Biochemist: The target is a methyltransferase FkbM domain-containing protein from Helicobacter: MKIDTDGFDFKVLRSARETLEMHKPCIYFEWDKFHLEAQNENVLSIFSFLGELGYEWAIIYDNFGNLLCTISTSDTQNLALLMKYTKISNCNIFYYDVLLFHSISDCEEYLRYKGV

The starting antibody Fv, numbered sequentially along each chain, is: VH: QVQLTESGPGLVAPSQSLSITCTVSGFSLTGYSVHWVRQPPGKGLEWLVVIRGSGTAFYNSALKSRLSISKDNSKSQVFLKMNSLQTDDTAMYYCARGTAMDYWGQGTTLTVSS VL: DIELTQSPATLSVTPGDSVSLSCRASQSVEEFLHWYQQKSHESPRLLIKYASQLESGIPSRFSGSGSGTDFTLSINSVETEDFGMYFCQQEFNPPYTFGGGTKLEIK

Computed backbone of the complex, before any changes:
Amino acid sequence: MKIDTDGFDFKVLRSARETLEMHKPCIYFEWDKFHLEAQNENVLSIFSFLGELGYEWAIIYDNFGNLLCTISTSDTQNLALLMKYTKISNCNIFYYDVLLFHSISDCEEYLRYKGV
Amino acid sequence: QVQLTESGPGLVAPSQSLSITCTVSGFSLTGYSVHWVRQPPGKGLEWLVVIRGSGTAFYNSALKSRLSISKDNSKSQVFLKMNSLQTDDTAMYYCARGTAMDYWGQGTTLTVSS
Amino acid sequence: DIELTQSPATLSVTPGDSVSLSCRASQSVEEFLHWYQQKSHESPRLLIKYASQLESGIPSRFSGSGSGTDFTLSINSVETEDFGMYFCQQEFNPPYTFGGGTKLEIK
């Protein structure tokens, strides 16, 4: 499942709980604090929601398409630091792309394919 | 209709171990976390532990050496174990569902007394 | 551990009054702050999640605000069924601690 993050997609994702539980799709979305705050969305709670559904790990890309890191969806403290980083003076990273797999084996296979 | 029900021994001697069970219905343990929270008589709430749908667990750091959590997804049961009980472990023990614990059991009382 | 300090410890009011309950965190919890009500001999009940989101089935006279370290639960026109204990809880970083509670009682 690919989610376009004009901010509206997070509300759609939350409303799709039954579909996510049943089909367990790969999820890809743009994580952009500026657009999410303009829509009155909590930028961090989406990871709590996805973690409840079994999405334990997020693969983070910077806005240049580089694989930046993997992070646990329960690591709220470091997720908050990633978002604060986009506000640092002289920072060229303004948002992230996020990829999640429901299966840890699919996540590990993807990372091997990417040479990590 | 989401329901959580705690069951335990009621009365336990000091230095013994607690084993309590949370039996759930109306949701899958693979799609929701379950927390344990206790409340000593006349006092506030103390968070103990959570087990996530995946089986990953996080513990109260002060109690981590005495606590363990496990579950049986097919039986819809979550198990809390606590070792080396003392009288100040006397409390009501609740299980609760999810982030922002939206459903709670009615609780089970544990009394630790000689 | 993140400490949550609730104030006041006791708040005495007459039905119909509007009140505010405070919860202060020892470090930022962003919006990961929840409010619960507990009446005598009952289990806690979720009122507000993520600082400001009203839980389904909770009367609209309850509202929450704040982020970071300072949070407020407001009750507009207190009703007799609202008397009891109110707890805040953070879910930002384990352990997911509770505040000490505020008792709302009839004046």
């Amino acid at each position: 499942m690919k989610i376009d993050t004009d901010g509206f997609d997070f509300k759609v994702l939350r409303s799709a709980r039954e579909t996510l539980e049943m089909h367990k799709p790969c999820i890809y979305f743009e994580w952009d604090k500026f657009h999410l705050e303009a829509q009155n969305e909590n930028v961090l709670s989406i990871f709590s929601f996805l973690g409840e559904l079994g999405y334990e790990w997020a693969i983070i890309y910077d806005n240049f398409g580089n694989l930046l890191c993997t992070i646990s969806t329960s690591d709220t403290q470091n997720l908050a630091l990633l978002m604060k980083y986009t506000k640092i003076s002289n920072c060229n990273i303004f948002y992230y792309d996020v990829l999640l797999f429901h299966s840890i084996s699919d996540c590990e296979e993807y990372l091997r394919y990417k040479g990590v | 209709q989401v329901q959580l029900t705690e069951s335990g021994p009621g009365l336990v001697a000091p230095s013994q171990s607690l084993s309590i069970t949370c039996t759930v219905s109306g949701f899958s343990l693979t799609g929701y976390s379950v927390h344990w929270v206790r409340q000593p008589p006349g006092k506030g709430l103390e968070w103990l532990v959570v087990i996530r749908g995946s089986g990953t667990a996080f513990y109260n750091s002060a109690l981590k050496s005495r606590l363990s959590i496990s579950k049986d997804n097919s039986k819809s049961q979550v198990f809390l174990k606590m070792n080396s009980l003392q009288t100040d472990d006397t409390a009501m023990y609740y299980c609760a569902r999810g982030t922002a614990m939206d459903y709670w059991g009615q609780g089970t009382t544990l009394t630790v007394s000689s | 551990d993140i400490e949550l300090t609730q104030s006041p410890a006791t708040l005495s009011v007459t039905p119909g009054d509007s009140v505010s309950l405070s919860c202060r965190a020892s470090q930022s919890v962003e919006e990961f702050l929840h409010w619960y009500q507990q009446k005598s001999h009952e289990s806690p009940r979720l009122l507000i999640k993520y600082a400001s989101q009203l839980e389904s089935g909770i009367p609209s006279r309850f509202s929450g605000s704040g982020s970071g370290t300072d949070f407020t639960l407001s009750i507009n026109s207190v009703e007799t069924e609202d008397f009891g204990m109110y707890f805040c809880q953070q879910e930002f970083n384990p352990p997911y601690t509770f505040g000490g509670g505020t008792k709302l009682e009839i004046k």

Structural biologist: All structures and binding outcomes here are predictions from a modelled interface, not measurements.

Biochemist: Round one is L:N93A, with L: and H: marking the binder's light and heavy chains and target residues left unprefixed. What happens?

Structural biologist: L:Asn93, in CDR-L3, only grazes Gln77, yet alanine is predicted to impair binding. The variant cannot be placed reliably, and that faint contact doesn't explain why.

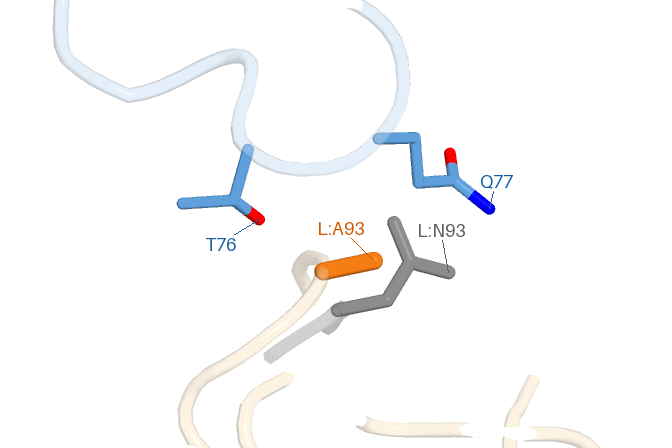
L:N93A near Thr76 and Gln77, with the old side chain gray, the new one orange and target residues blue. Dashes in these pictures mark polar contacts in a single prediction; some don't hold up in repeat predictions, and the text doesn't count them.

Biochemist: What about H:Y32T, in CDR-H1?

Structural biologist: H:Tyr32 lies against Arg17 and hydrogen-bonds to it. With threonine, the modelled interaction gets much weaker. No dependable pose emerges; threonine is probably too short to replace the ring and its hydroxyl.

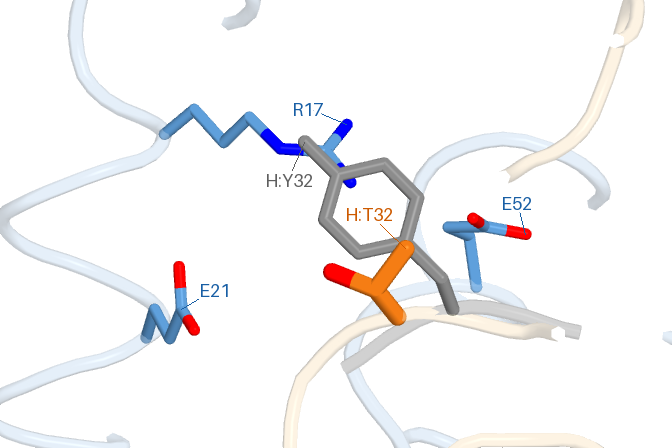
H:Y32T beside Arg17, Glu21 and Glu52.

Biochemist: And H:T99V together with L:F92M?

Structural biologist: H:Thr99, in CDR-H3, rests on Glu52 and hydrogen-bonds to it through its backbone, while L:Phe92 covers Thr76 and Gln77. The pair is expected to reduce affinity greatly. The resulting geometry is uncertain, and neither mutation can be blamed alone.

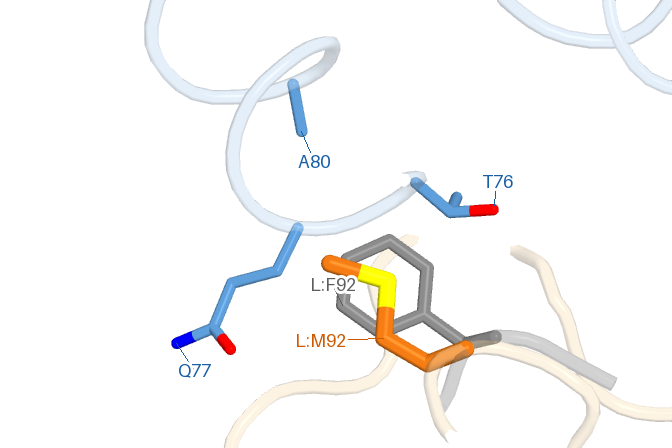
L:F92M near Thr76, Gln77 and Ala80.

Biochemist: Still on the starting design, what does L:F32L do?

Structural biologist: L:Phe32, in CDR-L1, contacts Leu44, Ser45 and Thr76. Leucine is predicted to improve binding greatly, giving the best design so far. It keeps Leu44 and Thr76, while H:Ser28 and H:Thr30 gain hydrogen bonds to Glu21 and H:Thr99 reaches Ser48. A smaller hydrophobic group may let the heavy chain settle closer.

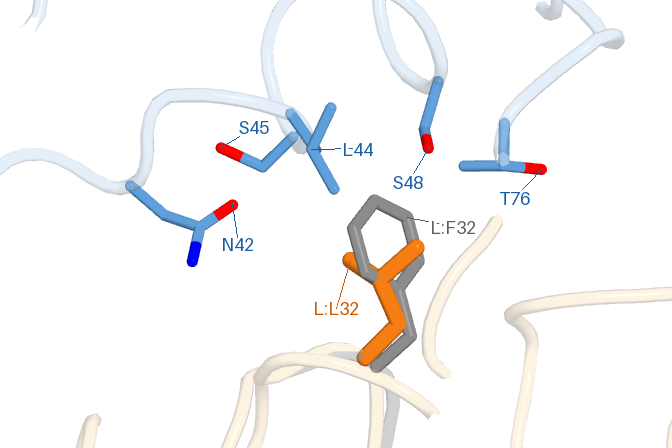
L:F32L among Asn42, Leu44, Ser45, Ser48 and Thr76.

Biochemist: With that carried forward, how does H:S54G fare?

Structural biologist: H:Ser54, in CDR-H2, touches and hydrogen-bonds to Glu56. The modelled interaction gets stronger with glycine, so it stays. It merely brushes the target's Glu52 and Gly54; perhaps extra room or backbone freedom outweighs the lost bond.

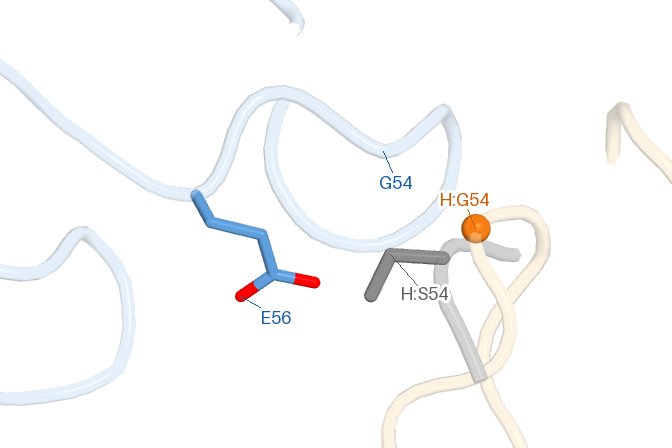
H:S54G beside the target's Gly54 and Glu56.

Biochemist: Round six combines H:Y32W and H:G98D. What follows?

Structural biologist: H:Tyr32 now contacts Glu52 as well as Arg17, and H:Gly98, in CDR-H3, skims Glu52. By the model, this variant is less likely to bind. Tryptophan still meets Arg17 but without the hydrogen bond, and aspartate puts a negative charge beside Glu52. Hydrogen bonds form elsewhere, but H:Arg52 loses its links to Glu56 and Thr73. Charge repulsion is plausible, though either mutation could be responsible.

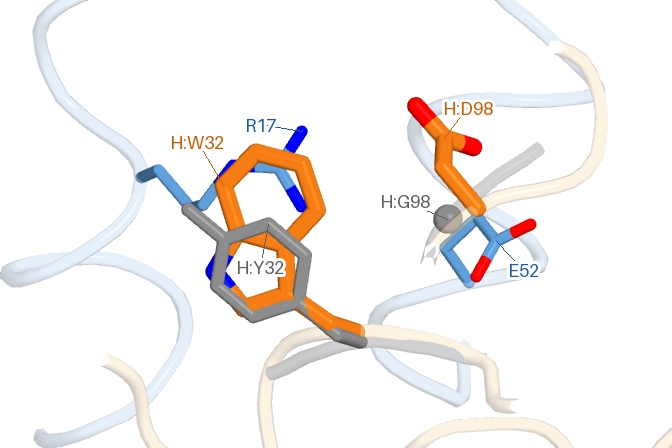
H:Y32W and H:G98D with Arg17 and Glu52.

Biochemist: What comes of H:S33Y?

Structural biologist: H:Ser33, in CDR-H1, sits against Glu52 and offers it a backbone hydrogen bond. Tyrosine is expected to reduce affinity sharply. Those contacts survive and L:Glu91 gains a bond to Ser48, but H:Ser28 and H:Thr30 lose theirs to Glu21, as does H:Tyr32 to Arg17. The bulky ring probably displaces the loop.

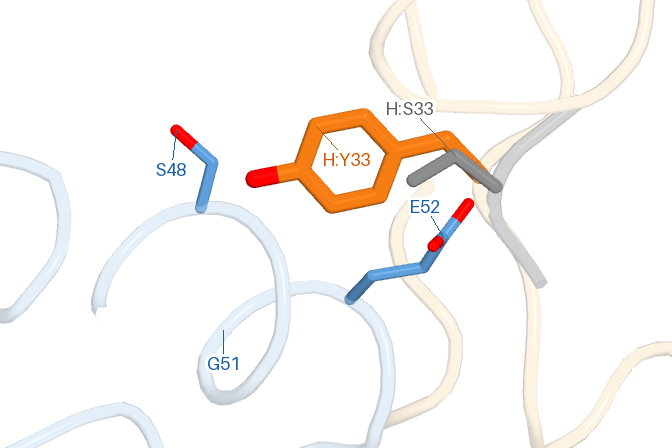
H:S33Y near Ser48, Gly51 and Glu52.

Biochemist: And H:R52T, in CDR-H2?

Structural biologist: H:Arg52 forms a salt bridge with Glu56 and hydrogen-bonds to Thr73 and the Gly51 backbone. Threonine is predicted to impair binding severely. The model finds no settled arrangement; a short, neutral residue may lack the reach or charge this site favors.

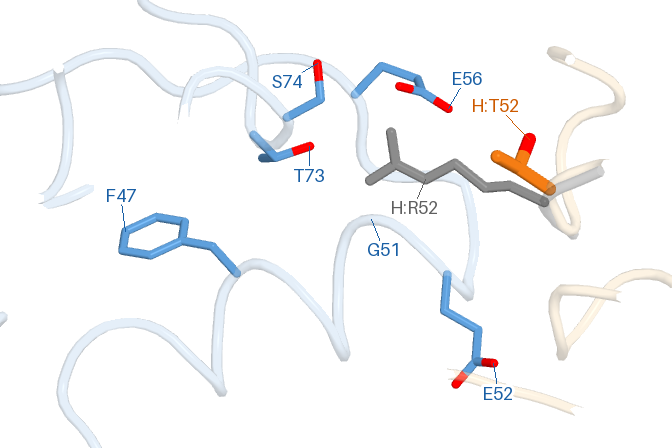
H:R52T laid onto the earlier design's pose, near Gly51, Glu56 and Thr73.

Biochemist: How about H:T99R?

Structural biologist: H:Thr99 nestles against Ser48 and Glu52, its backbone bonded to the latter. The modelled interaction gets weaker with arginine. Yet it makes a salt bridge with Glu52, hydrogen-bonds to Ser48 and the Ser45 backbone, and contacts Phe49. It also approaches the positive Arg17, and that repulsion may outweigh the gains.

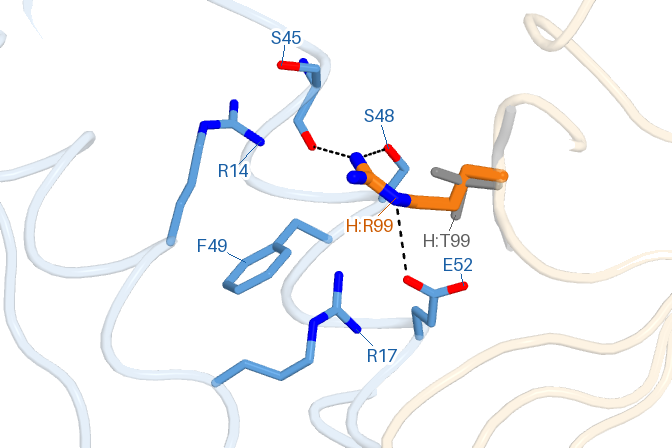
H:T99R among Arg17, Ser45, Ser48, Phe49 and Glu52.

Biochemist: Round ten pairs H:R52K with L:E31G. What is the result?

Structural biologist: H:Arg52 holds Gly51, Glu56 and Thr73, and L:Glu31, in CDR-L1, hydrogen-bonds to Asn42. Together the mutations are expected to enhance affinity, and both join the best design so far. Lysine only grazes Gly51, Glu52 and Ser74, and glycine skims Asn42. However, Asn42 gains a bond to the L:Glu30 backbone and contact with L:Tyr50, while L:Gln53 bonds to the Asn40 backbone. The light chain may fit more snugly, though neither mutation earns the credit alone.

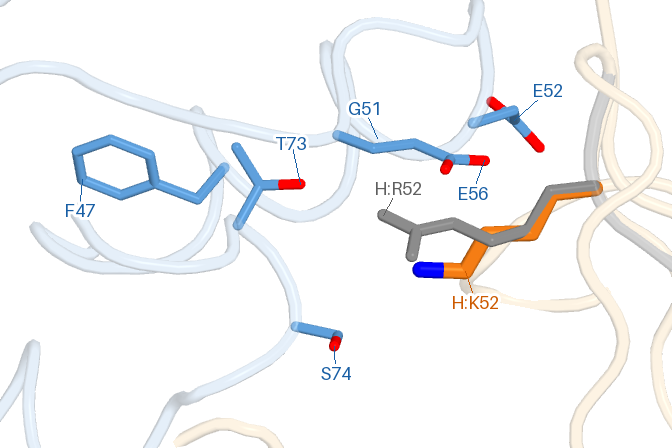
H:R52K near Gly51, Glu52, Glu56, Thr73 and Ser74.

Biochemist: From there, what about H:G53K with H:G98A?

Structural biologist: H:Gly53, in CDR-H2, shares a backbone-to-backbone hydrogen bond with Glu52, which H:Gly98 lightly touches. The model makes this variant far less likely to bind. Its placement is unresolved; either added side chain might crowd the loops around Glu52.

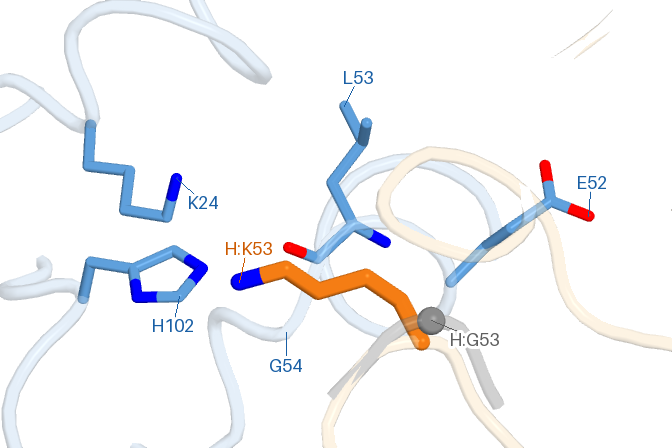
H:G53K laid onto the earlier design's pose, near the target's Lys24, Glu52, Leu53, Gly54 and His102.

Biochemist: And H:G98N by itself?

Structural biologist: H:Gly98 has just that glancing contact with Glu52. Asparagine is predicted to impair binding. It scarcely reaches Arg17 and Glu52, and although H:Thr99 gains a hydrogen bond to Glu52, it loses its packing there and at Ser48. H:Tyr32 also slips off Glu52. Glycine apparently leaves its neighbors room to pack.

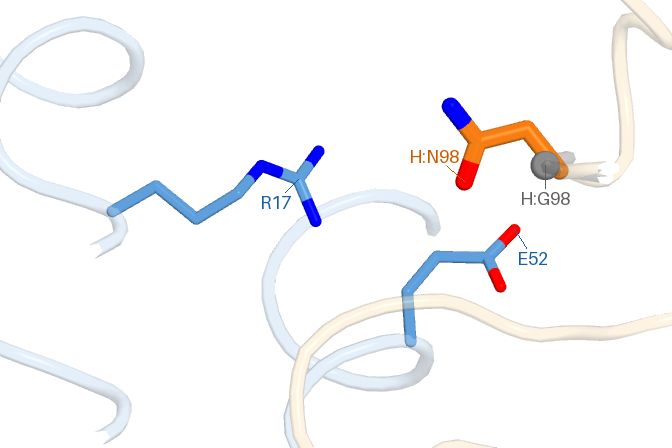
H:G98N beside Arg17 and Glu52.

Biochemist: What do H:T30H and H:G98K do together?

Structural biologist: H:Thr30, in CDR-H1, touches and hydrogen-bonds to Glu21, while H:Gly98 borders Glu52. Here the modelled interaction gets much weaker. Both new residues make only marginal contacts, H:Gly31 loses its backbone bond to Glu21, and H:Tyr32 and H:Thr99 again lose packing. That suggests crowding at H:98, though histidine may contribute.

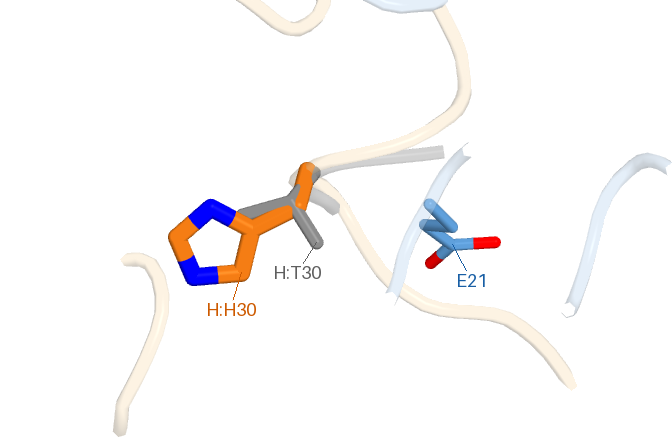
H:T30H beside Glu21.

Biochemist: Next come H:G54L and L:L32F. How do they fare?

Structural biologist: H:Gly54 brushes the target's Glu52 and Gly54, and L:Leu32 rests on Leu44. The combination is expected to reduce affinity. H:Leu54 meets the target's Gly54 and Glu56, and L:Phe32 meets Asn42, Leu44 and Thr76, but L:Asn93 loses a hydrogen bond to Thr76. Bulk at either site may disturb the fit, consistent with rounds four and five.

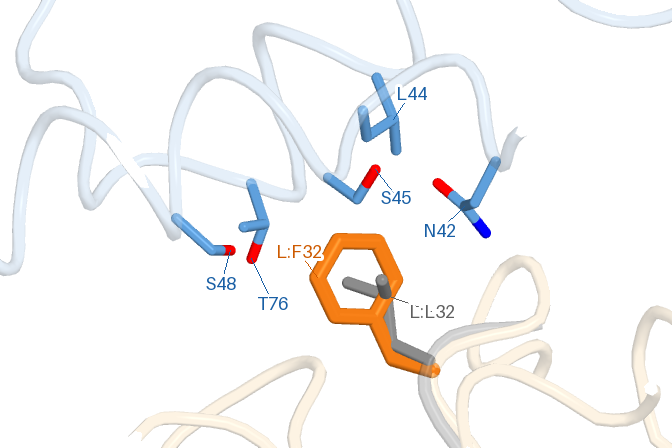
L:L32F among Asn42, Leu44, Ser45, Ser48 and Thr76.

Biochemist: What happens with H:S33K?

Structural biologist: H:Ser33 still lies against Glu52, bonded through its backbone. Lysine leaves the design far less likely to bind, by the model. There is no trustworthy pose, but alongside the tyrosine result, this suggests small size matters more than complementary charge.

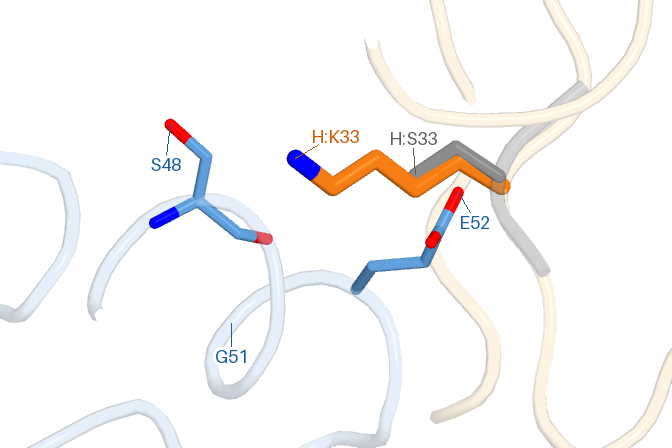
H:S33K laid onto the earlier design's pose, near Ser48, Gly51 and Glu52.

Biochemist: And H:G54F with L:S52A?

Structural biologist: H:Gly54 skims the target's Glu52 and Gly54, and L:Ser52, in CDR-L2, grazes Asn40. These mutations are predicted to impair binding greatly. Phenylalanine leans on the target's Gly54 and His102, alanine makes no lasting contact, and L:Phe92 gains Ala80. The contacts don't explain the drop, and the two effects cannot be separated.

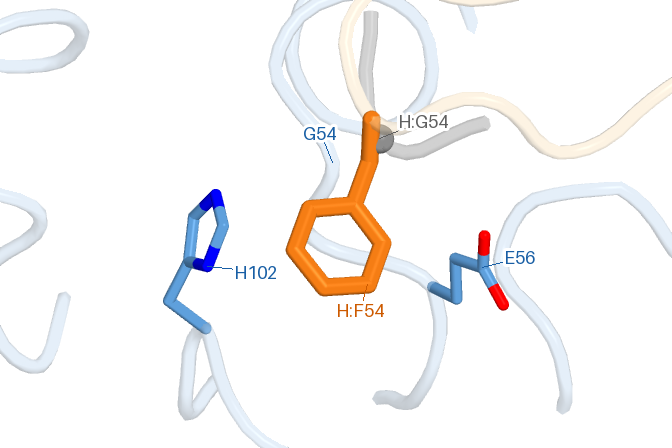
H:G54F near the target's Gly54, Glu56 and His102.

Biochemist: Which design is best overall?

Structural biologist: The one from round ten, carrying H:R52K, H:S54G, L:E31G and L:F32L. Its modelled interaction is much stronger than the starting design's, and its interface is confidently predicted: VH: QVQLTESGPGLVAPSQSLSITCTVSGFSLTGYSVHWVRQPPGKGLEWLVVIKGGGTAFYNSALKSRLSISKDNSKSQVFLKMNSLQTDDTAMYYCARGTAMDYWGQGTTLTVSS VL: DIELTQSPATLSVTPGDSVSLSCRASQSVEGLLHWYQQKSHESPRLLIKYASQLESGIPSRFSGSGSGTDFTLSINSVETEDFGMYFCQQEFNPPYTFGGGTKLEIK

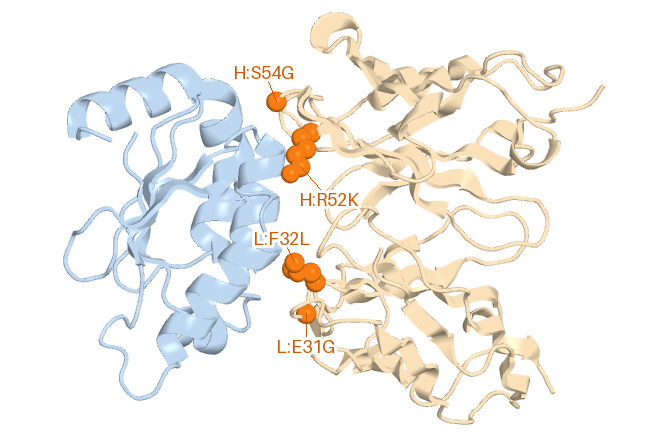
The final complex, with the target pale blue, the binder pale orange and side chains that differ from the start as orange spheres.

Biochemist: So what does this target want from a binder?

Structural biologist: The predictions favor heavy-chain loops that hold Glu52 through the backbones of H:Ser33, H:Gly53 and H:Thr99. That seems to call for small residues there, with glycine at H:54 and H:98. They also favor tyrosine at H:32 against Arg17, small hydroxyl side chains at H:28 and H:30 for Glu21, and a long, positive residue at H:52, even without a salt bridge.

On the light chain, they prefer leucine to phenylalanine at L:32, against Leu44. The favored design also keeps L:Glu30 paired with Lys84, L:Tyr50 against Asn42 and Ser45, and aromatic L:Phe92 and polar L:Asn93 at Thr76 and Gln77.

They argue against bulk around Glu52, and probably against charges that approach a like charge at Glu52 or Arg17. Extra contacts at one position are a poor guide to predicted affinity, so check what the rest of the interface gains or loses.